Designing a minibinder against 11730_t:CDS:1

The target was 11730_t:CDS:1 from Gigasporaceae, possibly one domain of it: MRRPLDPVWEHFATTALKSPGHFSAVCKYCNTQFSHGRPNELEVHLAKECEGESIDDEIRSKYFEIAVQRQLSKEKTSSKN

The starting design was a 94-residue minibinder: GEEDEFSILEMALQLLKLFRRLVRLIKQAKNPERIKKLIEEIRKIIDELEEFAEEQGSEDARFIIEMAKFGDKRVEKRARKKIKKAKGKKKKSD

Structure prediction before any mutation:
């Protein structure tokens, strides 16, 4: 019964799954369903996949920035050699 | 190496600034020439990222390109809609 902590979850209708700490998600803007919602996947969905007409362009811009920052942080860690 | 990473980051930050500026201009629906110019600037950066992705095999550049192209298509559609609305108002305000 724990609620998700990441801000991205506010854009999705969630249901707790039988596995603890796992949630399904339905996008509030385009109704895309995620059997096992993961914050990273939900962020990418808002940034480059969501076709909903009601999503604000500011929201898309926000998650574009978040996804870029995550991607570049991962690459920097992987390049550490 | 590191110079390539800085170039990709710089281009991504520039895209973010341009997209934020475009969203503001589209809401105002007053400057179609400026909107068109900003869309052209975004396209130039996307073309540079495509060259980087081709030469470097960079997954980061490819990922950013996909998001930028999706965002560009969406803001262009909204800009067209707002510009049509402004044309109707121009006839009324005359």
């Amino acid at each position: 019964m724990r609620r998700p902590l990441d801000p991205v979850w506010e854009h999705f209708a969630t249901t707790a799954l039988k596995s603890p700490g796992h949630f399904s998600a339905v996008c509030k803007y385009c109704n895309t369903q995620f059997s096992h919602g993961r914050p990273n996947e939900l962020e990418v969905h808002l940034a480059k996949e969501c076709e909903g007409e009601s999503i604000d362009d500011e929201i898309r811009s926000k998650y574009f920035e978040i996804a870029v920052q995550r991607q570049l942080s991962k690459e920097k860690t992987s390049s550490k050699n | 190496g590191e110079e390539d990473e800085f170039s990709i980051l710089e281009m991504a930050l520039q895209l973010l600034k341009l997209f934020r500026r475009l969203v503001r201009l589209i809401k105002q629906a007053k400057n179609p020439e400026r909107i068109k110019k900003l869309i052209e600037e975004i396209r130039k950066i996307i073309d540079e990222l495509e060259e980087f992705a081709e030469e470097q095999g960079s997954e980061d550049a490819r990922f950013i390109i996909e998001m930028a192209k999706f965002g560009d298509k969406r803001v262009e559609k909204r800009a067209r809609k707002k510009i049509k609305k402004a044309k109707g108002k121009k006839k009324k305000s005359d």

All structures here were computed, and every outcome reflects a predicted interface rather than a measured affinity.

We began with Arg74 to Lys in the binder's third helix, where the arginine hydrogen-bonded to the backbone of target Gly52 and lay against the similarly charged Arg60. The model's output indicated improved binding. The lysine still touched Arg60 but formed a salt bridge with target Glu51, probably a more favorable use of the charge, and binder Ile64 reached target Val68. We carried Lys74 forward.

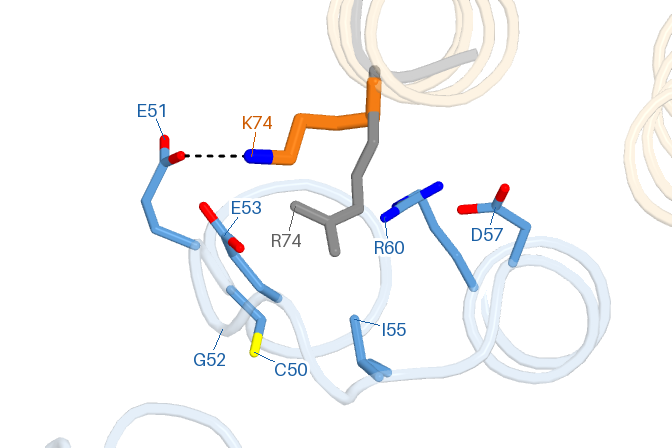
Arg74 to Lys near target Glu51, Gly52 and Arg60, with the old side chain gray, the new one orange and target residues blue. Throughout, dashed lines are the polar contacts of just the one model drawn; a bond that most other predictions lack is treated as absent in the text.

Next came Leu9 to Asp with Phe63 to Lys. The leucine, in the first helix, rested on target Leu72, and the phenylalanine on Lys48, Ala67 and Gln71. Scoring suggested far poorer binding than for the best design so far. No reliable pose emerged. Both substitutions put charge into greasy contacts, so either could have been responsible.

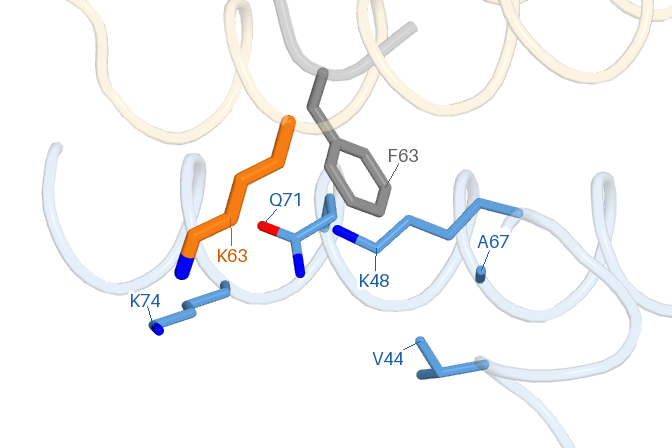
Phe63 to Lys near target Lys48, Ala67 and Gln71.

Asp60 to Glu lengthened a binder side chain that hydrogen-bonded to target Gln71 and touched Leu72 and Glu75. The predicted call was weakened binding. The glutamate lost that hydrogen bond and the Leu72 contact while staying close to Glu75, so the extra length apparently did nothing to relieve the repulsion.

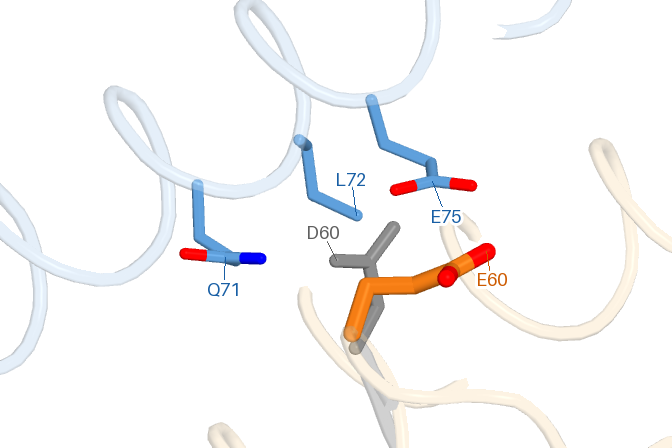
Asp60 to Glu near target Gln71, Leu72 and Glu75.

Lys87 to Ala changed a residue late in the third helix with no consistent target contact. By the model's reckoning, this design was a weaker binder. The alanine made no contact either, and although binder Asp60 slipped off target Leu72, the contacts offered no clear explanation.

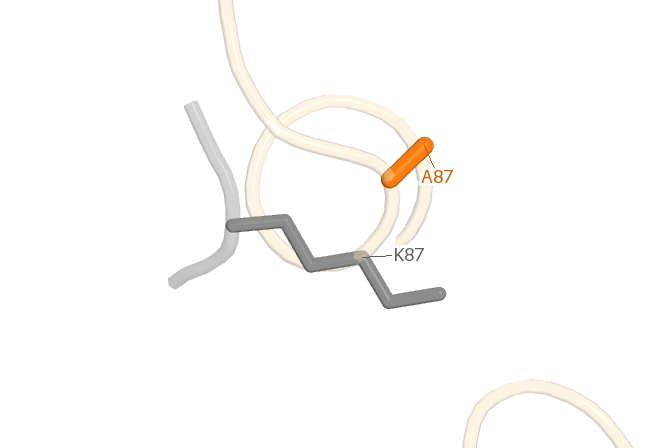
Lys87 to Ala, with the old binder laid onto the new pose and no target residue close enough to draw.

Met67 to Phe altered a binder residue nestled among target Lys48, Phe64, Ala67 and Val68. The model's output pointed to severely impaired binding, with no trustworthy pose. Perhaps this version of the interface could not accommodate a rigid ring in place of a flexible chain.

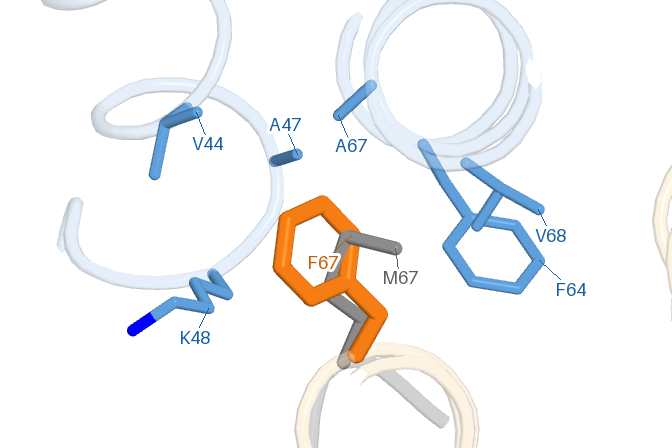
Met67 to Phe near target Lys48, Phe64, Ala67 and Val68.

Leu15 to Glu and Phe19 to Tyr changed two first-helix residues that both leaned on target Phe64. Scoring suggested much poorer binding, and the model could not place the binder with confidence. Burying a charge or a hydroxyl against that ring was probably costly, though the two effects were not separated.

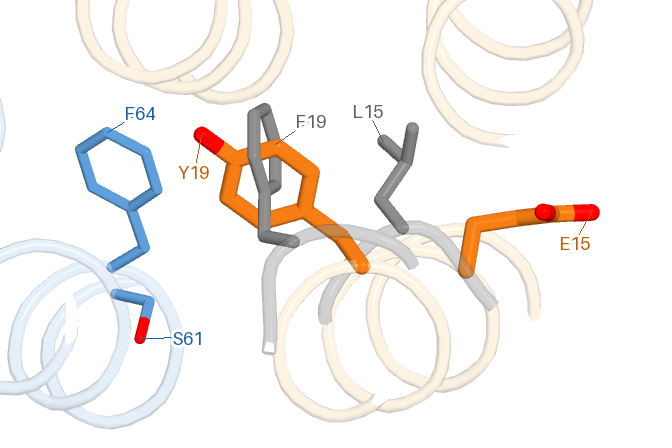
Leu15 to Glu and Phe19 to Tyr near target Ser61 and Phe64.

Leu15 to Phe came with Lys74 to Ala. The leucine touched target Phe64, while the lysine paired with Glu51 and lay against Arg60. The predicted call was greatly weakened binding, again without a dependable pose. Crowding at Phe64, loss of the salt bridge, or both might have explained it.

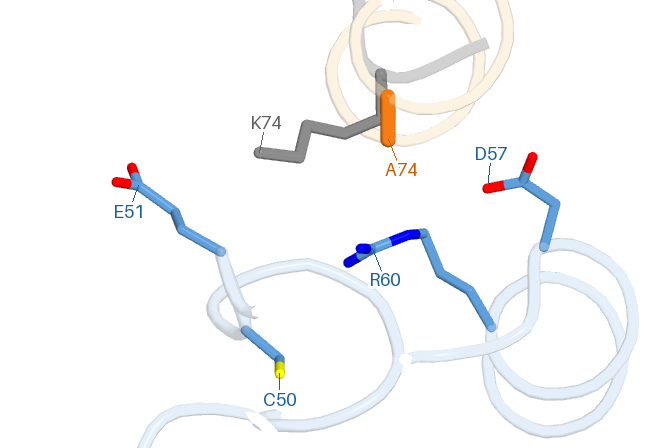
Lys74 to Ala near target Glu51 and Arg60.

Then came Arg20 to Asn with Val23 to Lys. The arginine formed a salt bridge with target Glu65, and the valine sat against Asp57 and Glu58. The model reckoned this a far weaker binder and found no convincing pose. A lysine beside two acids might seem attractive, but it evidently could not make up for removing the bridge and the compact valine together.

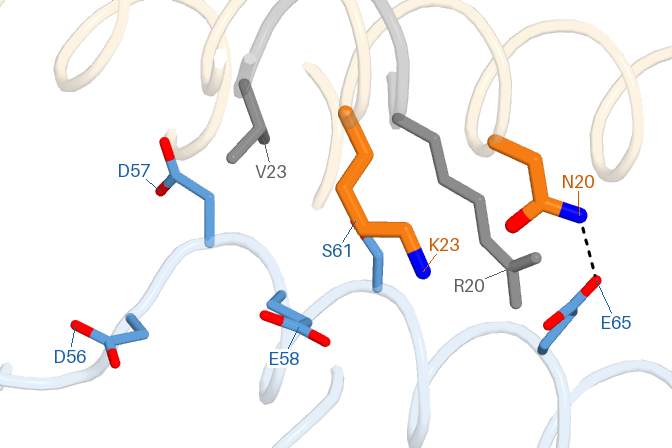
Arg20 to Asn and Val23 to Lys near target Asp57, Glu58 and Glu65.

Asp60 to Thr was paired with Gly71 to Asn. The aspartate bonded to target Gln71 but sat near the acidic Glu75, and the glycine only grazed Arg60. The model's output indicated improved binding. The threonine hydrogen-bonded to Glu75, while the asparagine lay against target Arg60 and hydrogen-bonded to Ser61. Some contacts were lost, including the salt bridge from binder Lys27 to target Asp56, but easing repulsion and adding polar contacts plausibly outweighed that. Both substitutions were kept.

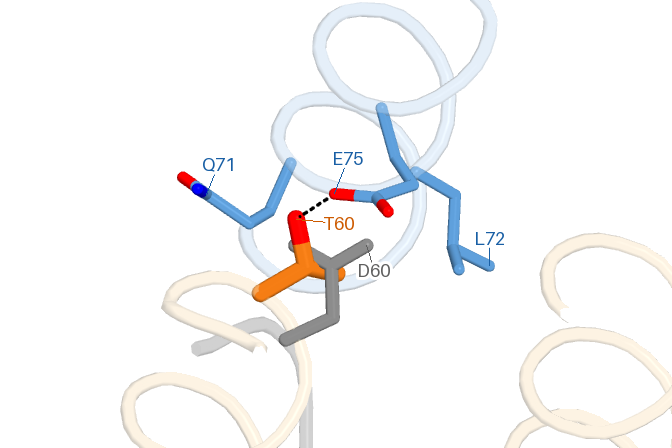
Asp60 to Thr near target Gln71, Leu72 and Glu75.

We then tried Ile8 to Phe with Arg78 to Leu. The isoleucine just brushed target Leu72, whereas the arginine formed a salt bridge with Asp57 and a hydrogen bond to the backbone of Ile55. Scoring suggested poorer binding than for the best design so far. The phenylalanine settled on Leu72, but the leucine merely touched Asp57, and binder Asn71 lost its bond to target Ser61. The missing polar links likely cost more than the added packing returned.

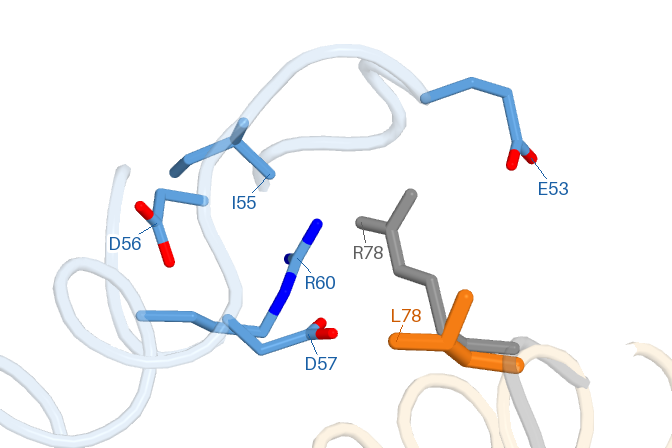
Arg78 to Leu near target Ile55, Asp57 and Arg60.

Glu5 to Gln came with Met67 to Gln. The glutamate lay against target Lys76 and the like-charged Glu75, and the methionine still occupied its site beside Phe64. The predicted call was weakened binding. Binder Gln5 made no lasting contact, and Gln67 kept target Lys48 and Phe64 but lost Ala67 and Val68. A polar amide may have suited that greasy site poorly.

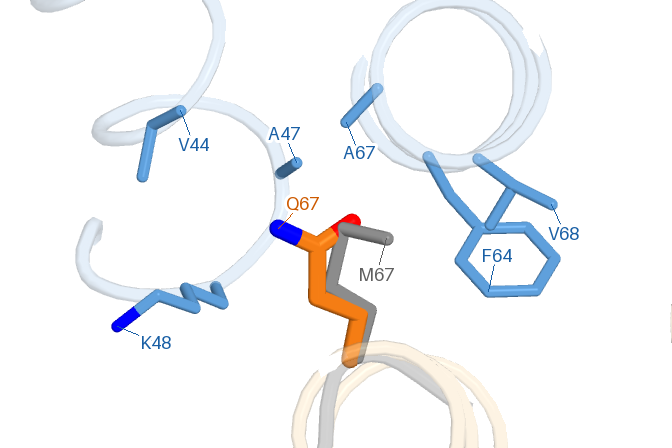
Met67 to Gln near target Lys48, Phe64, Ala67 and Val68.

Glu5 to Asn changed the same neighbor of target Glu75 and Lys76, this time alone. By the model's reckoning, it bound about as well as the best design so far, and it was not kept. The asparagine also lacked steady contacts. Shedding this acid seemed to matter little, which cast suspicion on binder Gln67 in the previous design.

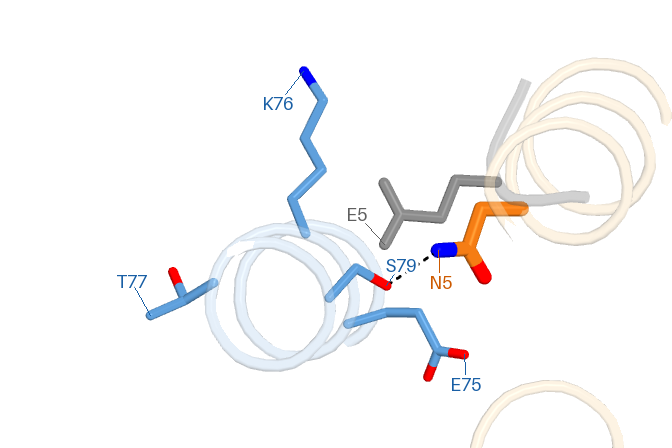
Glu5 to Asn near target Glu75 and Lys76.

Leu16 to Phe enlarged a first-helix residue that touched target Phe64 and Glu65. The model's output showed improved binding. The ring kept both contacts and extended to Val68 and Gln69, while binder Leu15 regained target Phe64. Broader coverage of this target helix was the likely benefit, even though binder Met67 let go of Val68. We carried Phe16 forward.

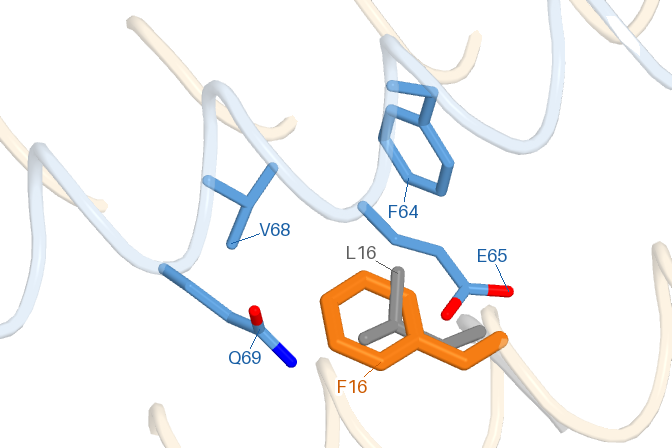
Leu16 to Phe near target Phe64, Glu65, Val68 and Gln69.

Ala68 to Ser added a hydroxyl to a small binder residue resting on target Phe64. Scoring suggested essentially unchanged binding. The serine only skimmed the ring, so this contact probably contributed little. The alanine stayed.

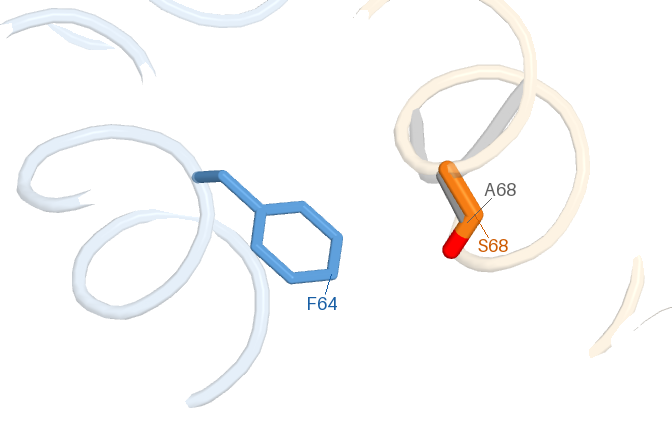
Ala68 to Ser near target Phe64.

Glu5 to Phe was combined with Leu9 to Val. By now the glutamate only grazed target Glu75, Lys76 and Ser79, and the leucine hardly reached Leu72. The predicted call was improved binding. The phenylalanine lay across Leu72, Glu75 and Lys76, and the valine also met Leu72. Together they appeared to cover that exposed leucine better, and both were kept.

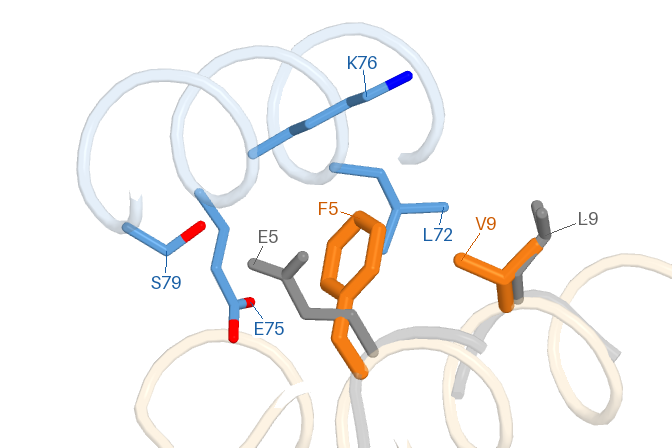
Glu5 to Phe and Leu9 to Val near target Leu72, Glu75 and Lys76.

Glu10 to Pro came with a return to Met67 to Phe. The glutamate had no regular target contact, and the methionine now touched target Ala47, Lys48, Phe64 and Ala67. The model reckoned this about as good a binder as the best design so far, and neither substitution was kept. The proline stayed clear of the target, while the ring retained the methionine's contacts and added Val44. Given its earlier result, tolerance for this ring seemed to depend on the rest of the binder.

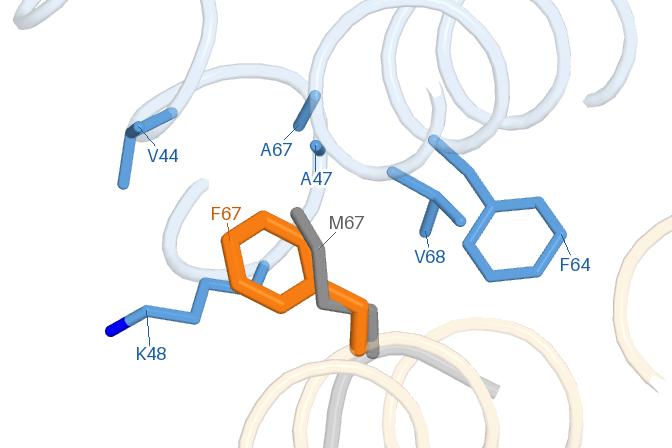
Met67 to Phe near target Val44, Ala47, Lys48, Phe64 and Ala67.

Phe6 to Met changed a first-helix residue without a persistent target contact. The model's output indicated roughly unaltered binding. The methionine also stayed out of the interface, which probably explained the indifference, and Phe6 remained.

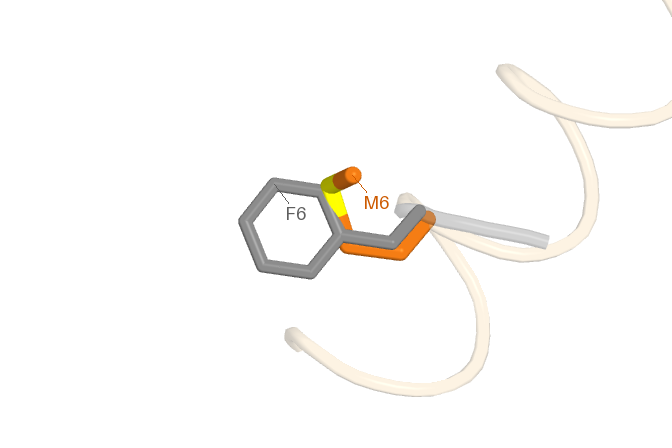
Phe6 to Met, with no target residue close enough to draw.

Phe5 to Val was paired with Asn71 to Val. The phenylalanine covered target Leu72, Glu75 and Lys76, and the asparagine hydrogen-bonded to Arg60 and Ser61. Scoring suggested poorer binding. Binder Val5 reached only Glu75, and Val71 traded the hydrogen bonds for contact with target Phe64. Lost coverage and lost polar pairing could each have contributed.

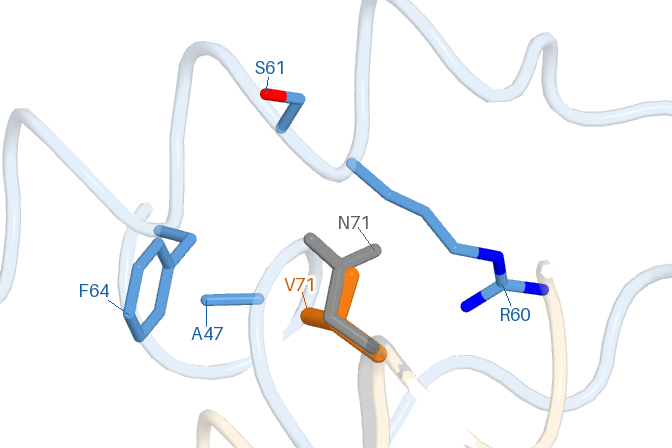
Asn71 to Val near target Arg60, Ser61 and Phe64.

The best design overall therefore carried Glu5 to Phe, Leu9 to Val, Leu16 to Phe, Asp60 to Thr, Gly71 to Asn and Arg74 to Lys. It had a confidently modelled interface and was predicted to bind far better than the start.

Its sequence was: GEEDFFSIVEMALQLFKLFRRLVRLIKQAKNPERIKKLIEEIRKIIDELEEFAEEQGSETARFIIEMAKFNDKKVEKRARKKIKKAKGKKKKSD

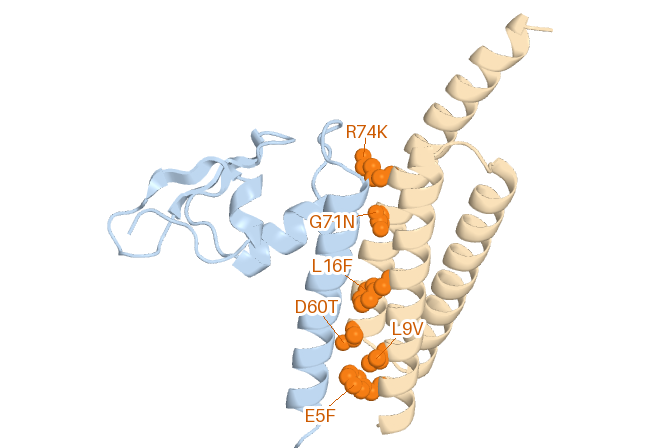
The final complex, with the target pale blue, the binder pale orange and side chains that differ from the start as orange spheres.

So what did this target want? The predictions favored nonpolar cover over its Phe64, Ala67 and Val68, supplied by binder Leu15, Phe16, Phe19, Phe63, Ile64 and Met67, with the larger ring helping at position 16. Binder Phe5 and Val9 extended that cover to target Leu72, and Phe70 lay over the stretch around target Lys48 and Glu51.

Around this core, the predictions favored positive binder residues facing target acids: Arg20 to Glu65, Lys74 to Glu51 and Arg78 to Asp57. They also favored, as a pair, neutral hydrogen-bonding side chains at binder positions 60 and 71. They disfavored a longer acid at binder position 60, and designs that put charged or larger polar groups into the greasy core or removed those salt bridges, although most such evidence came from paired substitutions.